# Tuning an antibody Fv against a Streptomyces peptidase inhibitor

The target is a peptidase inhibitor family I36 protein from Streptomyces: MLVRSLTALACGAVATLALGVSPASAAPAASCDGALVLWDNVNYNGTHICFGSWESESDLGKVSALPSGSMQDKTSSVQNLTDSAFCLFVDNNYAGDRFTVYAHTSIVDMRVPNPYWNDKISSVRPGSC

The starting Fv, numbered sequentially along each chain: VH: EVQLQQSGAELVKPGSSVKISCKTSGDNFNDYLVNWVKQSHGKSLEWIGNILPLYGTARYNQKFKGKATLTVDKSSSTAYIQLNSLTSEDSAVYYCARRVFTDGPYGLVGHRYWGQGTTLTVSS VL: DIVMTQSPASLSASVGDTVTITCRASEFIGIDLTWYQQKQGGSPQLLVYAASKLADAVPSRFSGSGSGTQFSLKINRLQPEDFGTYYCQHSQKSSSAFGGGTKLEIK

Predicted structure:
Amino acid sequence: MLVRSLTALACGAVATLALGVSPASAAPAASCDGALVLWDNVNYNGTHICFGSWESESDLGKVSALPSGSMQDKTSSVQNLTDSAFCLFVDNNYAGDRFTVYAHTSIVDMRVPNPYWNDKISSVRPGSC
Amino acid sequence: EVQLQQSGAELVKPGSSVKISCKTSGDNFNDYLVNWVKQSHGKSLEWIGNILPLYGTARYNQKFKGKATLTVDKSSSTAYIQLNSLTSEDSAVYYCARRVFTDGPYGLVGHRYWGQGTTLTVSS
Amino acid sequence: DIVMTQSPASLSASVGDTVTITCRASEFIGIDLTWYQQKQGGSPQLLVYAASKLADAVPSRFSGSGSGTQFSLKINRLQPEDFGTYYCQHSQKSSSAFGGGTKLEIK
Repeated sequence: MLVRSLTALACGAVATLALGVSPASAAPAASCDGALVLWDNVNYNGTHICFGSWESESDLGKVSALPSGSMQDKTSSVQNLTDSAFCLFVDNNYAGDRFTVYAHTSIVDMRVPNPYWNDKISSVRPGSC
Repeated sequence: EVQLQQSGAELVKPGSSVKISCKTSGDNFNDYLVNWVKQSHGKSLEWIGNILPLYGTARYNQKFKGKATLTVDKSSSTAYIQLNSLTSEDSAVYYCARRVFTDGPYGLVGHRYWGQGTTLTVSS
Repeated sequence: DIVMTQSPASLSASVGDTVTITCRASEFIGIDLTWYQQKQGGSPQLLVYAASKLADAVPSRFSGSGSGTQFSLKINRLQPEDFGTYYCQHSQKSSSAFGGGTKLEIK
């Protein structure tokens, strides 16, 4: 729930011109319902960030996670709730070792495939590796 | 080039079942979903469901649960939809479709491929 | 489920006209919006993906815009081959849905 105290001054008016503020651009975590979700803790818990089917991020360290902070090198579980496969990369800029998370699949604990993958992910893009 | 080739038109009686195939070409059959879409004459497109060939896991629009069953045969790169207990309301064109992503010089390029459609006529 | 409301349902226009078709999602979908063109007797063909990116070989007179819940497809300088039906689609949620379609007819 976005609360803009006096600065928003328009209840939920994000969708209206009456606020006189620029409409917010889509954020990386615009909606987790039906998204690729990277979770800080195993079992889909903790700090997280969401991506839509077409979204990519070259540097997880430069984008805000929910509720705060970043997901750079913190991913311990993954839910892919999209129709897209995603490729997850160890290094920034879609580089280094990589791992495919297929559409509508989840990884409850990144350590289970191999402990190497836990807390390593730095960039993501749609499409299989 | 990627092709989705569907089986031919079907004329069937109410109460019967039909199985429509969608043969794909290419080496990415396992990696991407096969979607199925219904289009009744003069009406909009309806998403029926999809299946991930790698695991054979299917997901359905609630409206089509019990009506449709999605399967794949990985060895022939073919997806199937079976429609049961047919009525005249099942008369439609049925499409298979796939979304594929590839790297391009300006970022990711999305591709959407559609089969040619299979006309199903349910007539007494 | 996310409902896609597409308008207008039909539109008559002349060659050379500029037209705009809109699509509204009942919930936020970011830029996860695809536009298709379907000519009579054919399968749907991809025009625009990710709300604004043109598919390969699509003429630049087509453009998509919007984000969140409001989206538009604009067609400048209509050509005879542009007449047909246009659909929007999302796949953000656990299911997928199409808009009701916009039939673009020659006046």

All structures and binding effects here are computed predictions, not laboratory measurements.

## 1. Heavy-chain Leu33Val/Arg99Pro

This pair brings a large predicted loss against the starting Fv, our first template. In that template, heavy-chain Leu33 rests against target Asp83 and Ala103, while heavy-chain Arg99 lies against target Trp54 and hydrogen-bonds to Ser84. Valine has less reach, and proline cannot donate that bond and may distort CDR-H3. The candidate yields no reliable complex in which to check either idea.

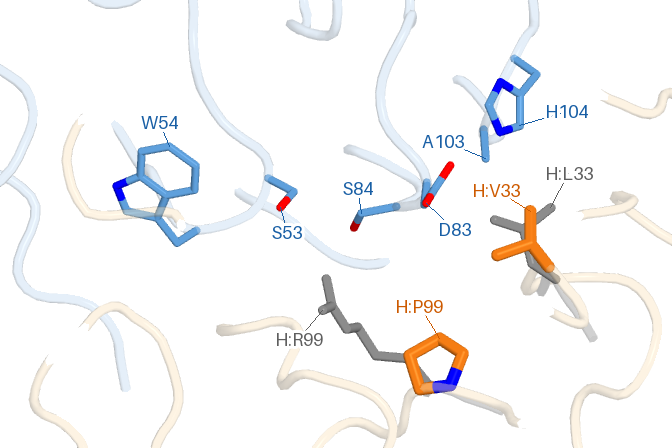
Heavy-chain Leu33Val/Arg99Pro, with old side chains in gray, new ones in orange, and target residues including Trp54, Asp83 and Ser84 in blue. Dashes in these pictures mark polar contacts in a single prediction; the text follows the consensus of the predictions, so the two can differ.

## 2. Heavy-chain Arg59Gln/Arg99Tyr

Predicted affinity decreases sharply. The template's heavy-chain Arg59 forms a salt bridge with target Asp83 and a hydrogen bond with His104. Replacing both arginines removes positive charge near an acidic residue, a plausible cost, although the new contacts cannot be modelled with confidence.

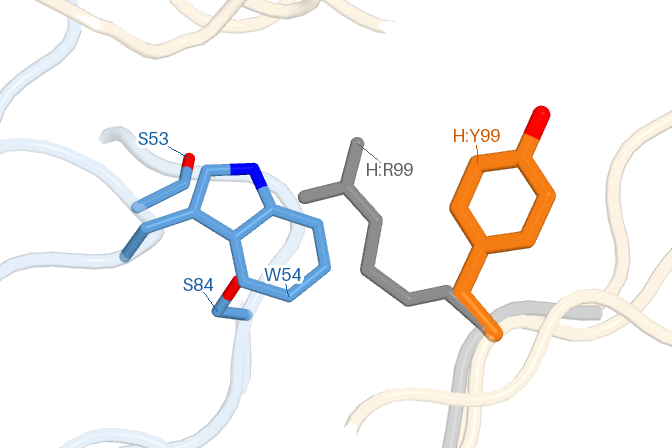
Heavy-chain Arg99Tyr overlaid on the template's pose, near target Ser53, Trp54 and Ser84.

## 3. Heavy-chain Leu33Val/Leu108Pro, light-chain Gln92Lys

This candidate is expected to be a much weaker binder, and its placement is uncertain. Besides shortening heavy-chain Leu33, it alters heavy-chain Leu108, which leans on target Arg125, and light-chain Gln92, which grazes target Asp33 and Gly34. A lysine near aspartate looks attractive, but any benefit is invisible in this combination.

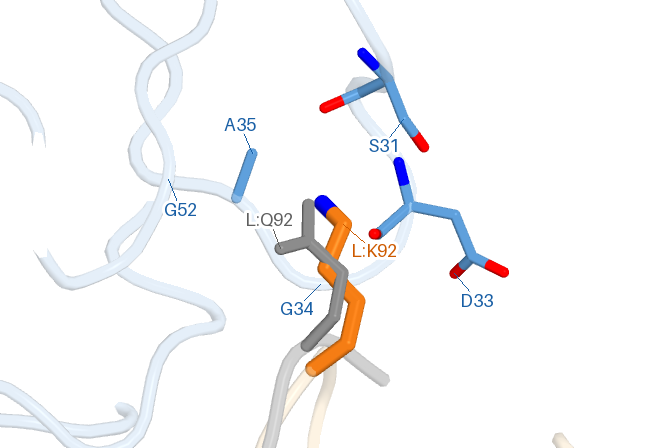
Light-chain Gln92Lys overlaid on the template's pose, beside target Asp33 and Gly34.

## 4. Heavy-chain Gly110Leu, light-chain Ile31Leu

The result is a predicted gain, and this becomes the template. Heavy-chain Gly110 hardly reaches target Trp54, whereas leucine settles against it as the pose shifts. Light-chain residue 31 goes from no stable contact to brushing the same tryptophan. Covering that broad aromatic ring with nonpolar side chains probably helps, though neither mutation is tested alone.

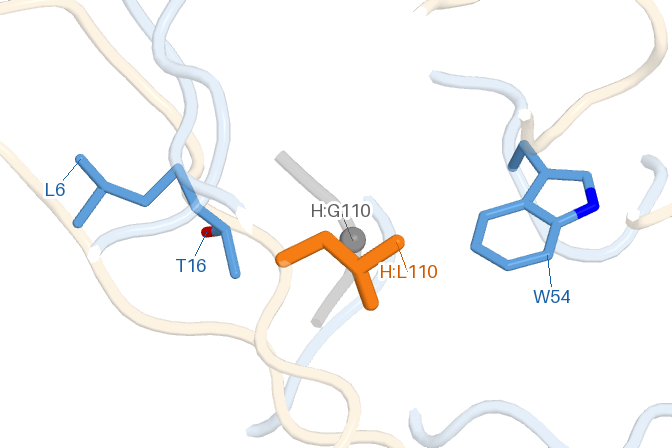
Heavy-chain Gly110Leu near target Leu6, Thr16 and Trp54, with the old binder overlaid on the new pose.

## 5. Light-chain Ser91Lys/Gln92Lys

The double lysine underperforms badly in silico. In the template, light-chain Ser91 skims target Asp83, and light-chain Gln92 now hydrogen-bonds to the backbone of target Asp33. Adjacent long, charged side chains may be hard to accommodate here despite the nearby acids, but no dependable structure emerges to show it.

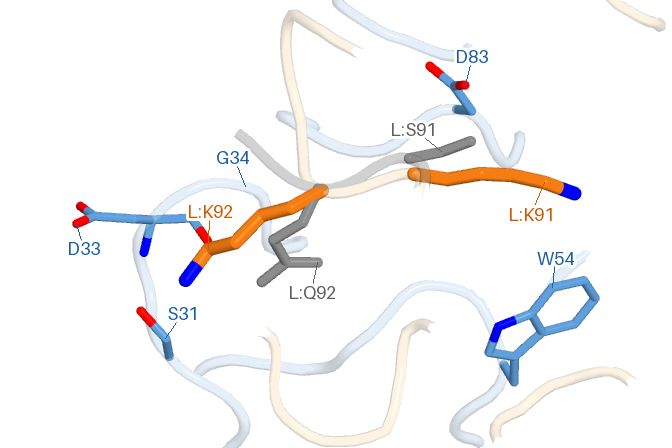
Light-chain Ser91Lys/Gln92Lys overlaid on the template's pose, near target Asp33, Trp54 and Asp83.

## 6. Heavy-chain Arg99Pro/Leu108Pro, light-chain Gln92Lys

A large predicted loss follows, with no trustworthy complex. The prolines replace side chains that meet target Trp54, Ser84, Arg125 and Pro126, and could constrain CDR-H3 unfavorably. The light-chain partner of target Asp33 changes too, so the cause stays open.

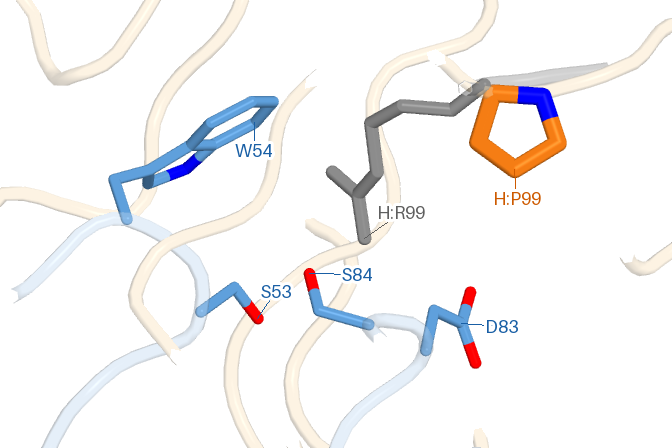
Heavy-chain Arg99Pro overlaid on the template's pose, near target Trp54 and Ser84.

## 7. Heavy-chain Leu33Gly/Tyr55Phe/Arg112Lys

Predicted affinity falls steeply. Glycine removes the side chain lying against target Asp83 and Ala103, phenylalanine drops the hydroxyl from the ring beside target Thr105, and lysine changes a marginal contact with target Trp54. Glycine is chemically the most drastic change, but the candidate's uncertain pose offers no way to separate them.

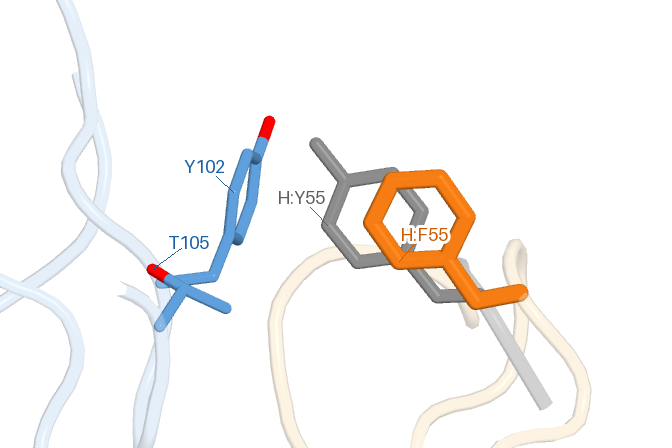
Heavy-chain Tyr55Phe overlaid on the template's pose, beside target Tyr102 and Thr105.

## 8. Heavy-chain Leu33Val, light-chain Gln92Lys

This pair is expected to bind far more weakly, and no convincing pose is found. Even without a new proline, trimming the contact with target Asp83 and Ala103 while replacing the glutamine at target Asp33 appears costly. Either mutation, or both, could be responsible.

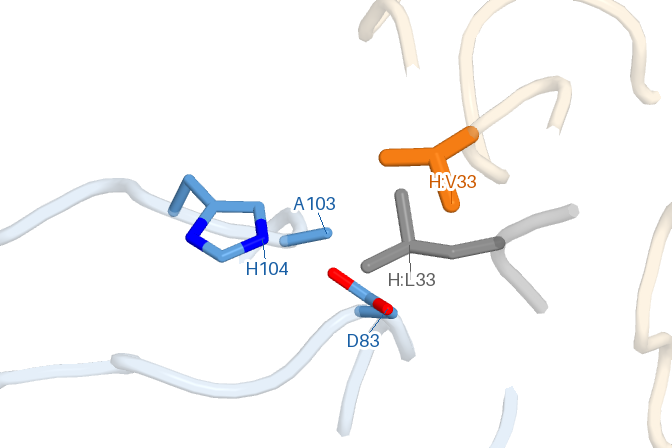
Heavy-chain Leu33Val beside target Asp83, Ala103 and His104.

## 9. Heavy-chain Leu108Pro, light-chain Gln92Lys

The candidate strongly underperforms in silico. Yet proline keeps the contacts with target Arg125 and Pro126 and adds Ser56, while lysine retains the bond to target Asp33's backbone.

The cost may lie in the shifted pose. Light-chain Asp32 gains contact with target Trp54, but heavy-chain Leu52 leaves target Tyr102, and light-chain Lys93 loses its salt bridge to target Asp33. Gln92Lys keeps recurring in large predicted losses, which makes it a suspect without isolating it.

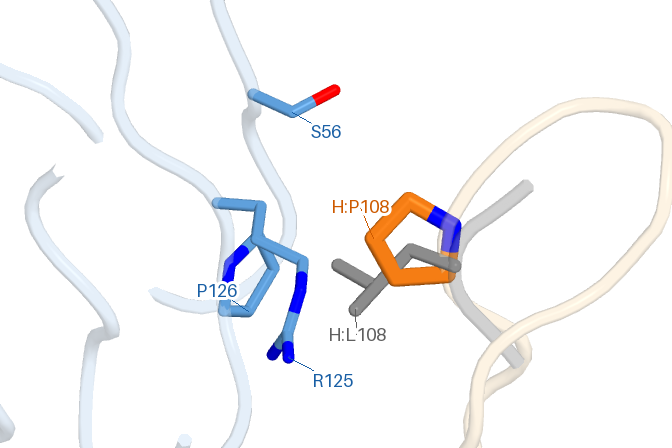
Heavy-chain Leu108Pro near target Ser56, Arg125 and Pro126, with the old binder overlaid on the new pose.

## 10. Heavy-chain Tyr106Asp/Arg112Tyr

Predicted affinity increases, and both mutations enter the template. Heavy-chain position 106 has no persistent target contact before or after, and position 112 gives up its faint touch on target Trp54. As the pose moves, heavy-chain Leu52 leaves target Tyr102 and heavy-chain Arg99 loses its bond to target Ser84, so neither interaction seems essential. The contacts do not explain this gain.

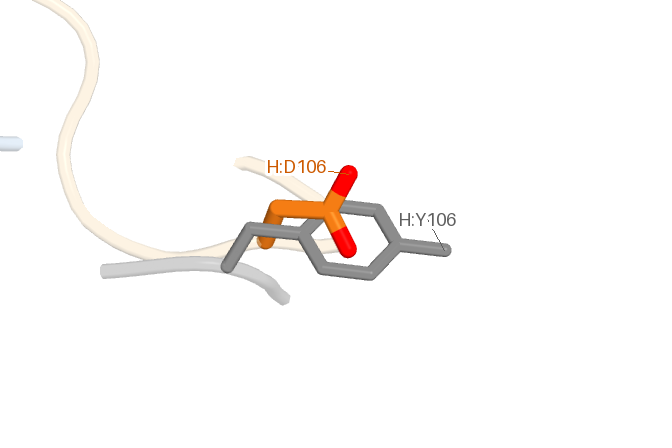
Heavy-chain Tyr106Asp, with the old binder overlaid on the new pose and no target residue close enough to draw.

## 11. Heavy-chain Asp31Leu/Asn50Asp

Here the predicted loss is large, and the binding geometry is unresolved. Heavy-chain Asp31 sits against target Tyr102 and hydrogen-bonds to Ser128, a polar role that a leucine side chain cannot fill. Heavy-chain Asn50 lies at the edge of target Asp83, where an aspartate could introduce charge repulsion.

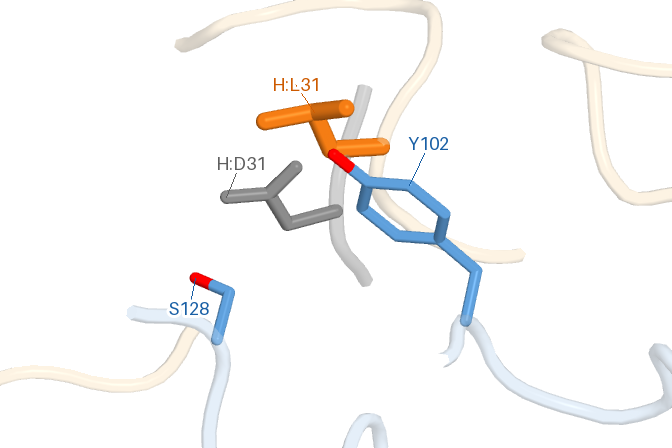
Heavy-chain Asp31Leu beside target Tyr102 and Ser128.

## 12. Light-chain Leu31Tyr/Asp32Pro

This candidate is expected to be a weaker binder. Both template residues press against target Trp54. Proline keeps that contact, but tyrosine meets target Gly52 instead, in a shifted pose that also brings light-chain Gln92 against target Asp33. Losing leucine's fit on the tryptophan may matter, as may stiffening CDR-L1.

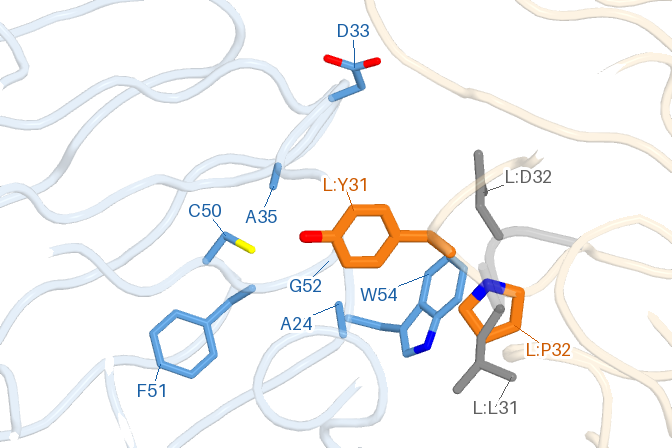
Light-chain Leu31Tyr/Asp32Pro near target Gly52 and Trp54, with the old binder overlaid on the new pose.

## 13. Heavy-chain Tyr32Asp, light-chain Leu31Ile/Ser91Phe

Predicted affinity decreases greatly. Heavy-chain Tyr32 covers target Gly127 and hydrogen-bonds to Ser128, whereas the shorter aspartate only grazes target Ala85. Light-chain Ile31 makes looser contact with target Trp54 than leucine does, and light-chain Phe91, like serine, scarcely meets target Asp83. In the altered pose, heavy-chain Leu110 and light-chain Asp32 gain interactions with target Trp54, apparently too little to compensate.

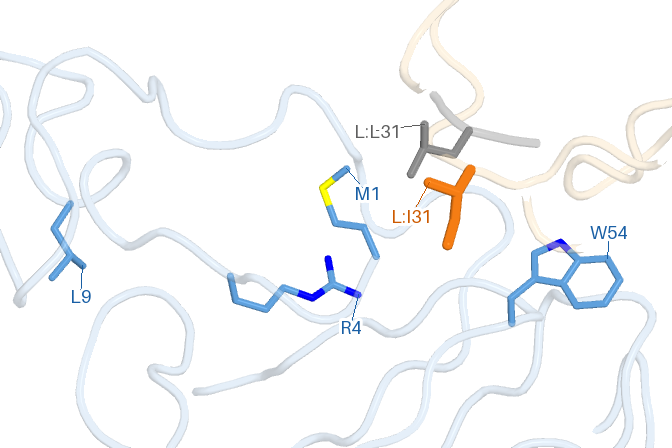
Light-chain Leu31Ile near target Met1 and Trp54.

## 14. Heavy-chain Leu33Val/Leu108Pro, light-chain Ser95Pro

This combination outperforms the template in silico and replaces it. Heavy-chain Val33 keeps target Asp83 but gives up Ala103, heavy-chain Pro108 stays on target Arg125, and light-chain position 95 makes no lasting contact in either form. The pose adjusts, and heavy-chain Asn50 gains a hydrogen bond to target Asp83, which may contribute.

Candidate 3 has the same heavy-chain mutations. Every earlier loss involving either also includes light-chain Gln92Lys or heavy-chain Arg99Pro, so those partners may have been the problem. The changed template and Ser95Pro could also make the difference.

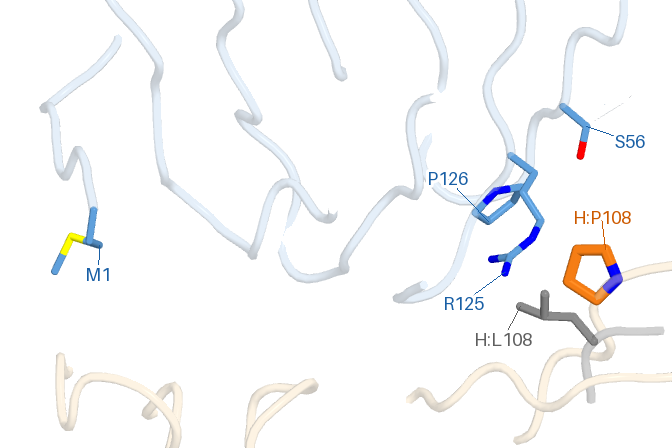
Heavy-chain Leu108Pro near target Ser56, Arg125 and Pro126.

## 15. Heavy-chain Arg59Lys, light-chain Tyr49Phe

These conservative mutations give a predicted loss. Lysine preserves arginine's interactions with target His104 and adds a salt bridge to Asp83 that the current template lacks. Phenylalanine, like tyrosine, lies against target Trp54. The pose moves, but the contacts offer no clear reason for the decline.

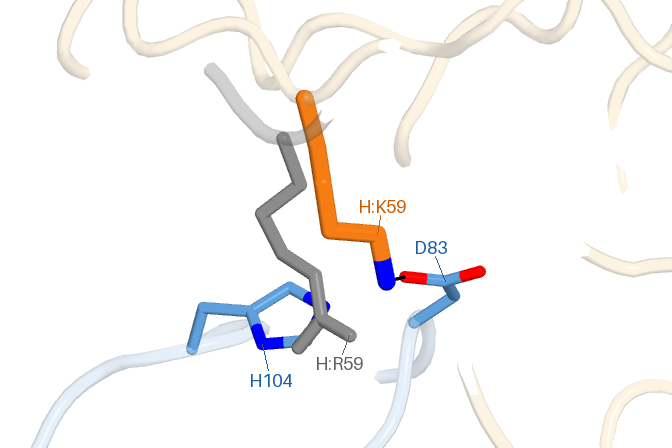
Heavy-chain Arg59Lys beside target Asp83 and His104.

## 16. Heavy-chain Pro108Ala, light-chain Gln92Asn

Predicted affinity is essentially unchanged, so the template stays. Alanine contacts target Pro126 in place of Arg125, which now forms a salt bridge with heavy-chain Asp103. Asparagine keeps the bond to target Asp33's backbone but loses the packing there and the backbone bond to Gly34. These changes may roughly cancel.

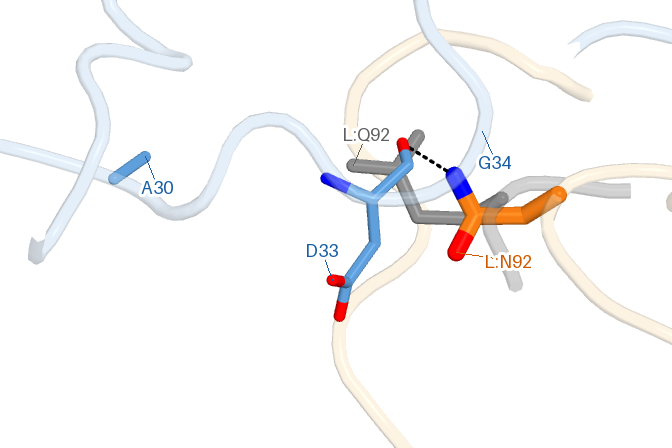
Light-chain Gln92Asn near target Ala30, Asp33 and Gly34.

## What this target wants

Candidate 14 is the best design, with a large predicted gain over the start. It carries heavy-chain Leu33Val/Tyr106Asp/Leu108Pro/Gly110Leu/Arg112Tyr and light-chain Ile31Leu/Ser95Pro.

Its sequence: VH: EVQLQQSGAELVKPGSSVKISCKTSGDNFNDYVVNWVKQSHGKSLEWIGNILPLYGTARYNQKFKGKATLTVDKSSSTAYIQLNSLTSEDSAVYYCARRVFTDGPDGPVLHYYWGQGTTLTVSS VL: DIVMTQSPASLSASVGDTVTITCRASEFIGLDLTWYQQKQGGSPQLLVYAASKLADAVPSRFSGSGSGTQFSLKINRLQPEDFGTYYCQHSQKSPSAFGGGTKLEIK

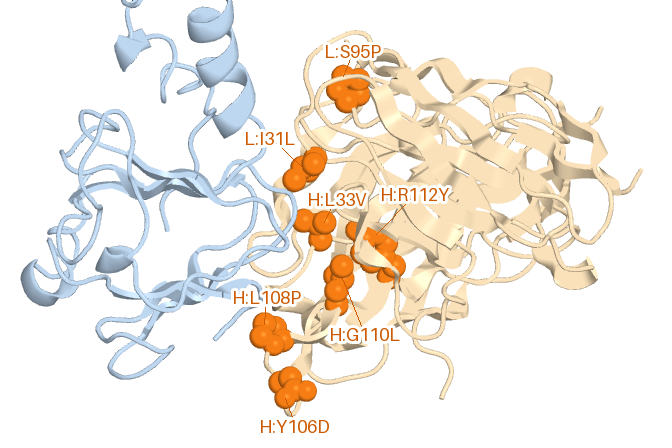
The final complex, with the target in pale blue, the binder in pale orange and side chains that differ from the start as orange spheres.

The predictions favor nonpolar cover for target Trp54, supplied by light-chain Leu31, Tyr49 and Ala50, with Lys53 alongside. At target Asp33 they favor a neutral amide, glutamine or asparagine, at light-chain position 92.

On the heavy chain, they favor hydrogen-bonding Asp31 and Tyr32 facing target Ser128, and an aliphatic residue 33 with neutral Asn50 facing target Asp83. Heavy-chain Leu54, Tyr55 and Arg59 meet target Tyr102, Thr105 and His104, respectively. Aromatic heavy-chain Phe101 covers target Pro126 and Gly127, while heavy-chain position 108 appears to accept leucine, proline or alanine.

The predictions disfavor combinations containing lysine at light-chain 92, proline or tyrosine at heavy-chain 99, or glycine at heavy-chain 33, and those that replace the partners of target Ser128. Because no mutation is tested alone, each preference is an inference that may depend on the surrounding sequence.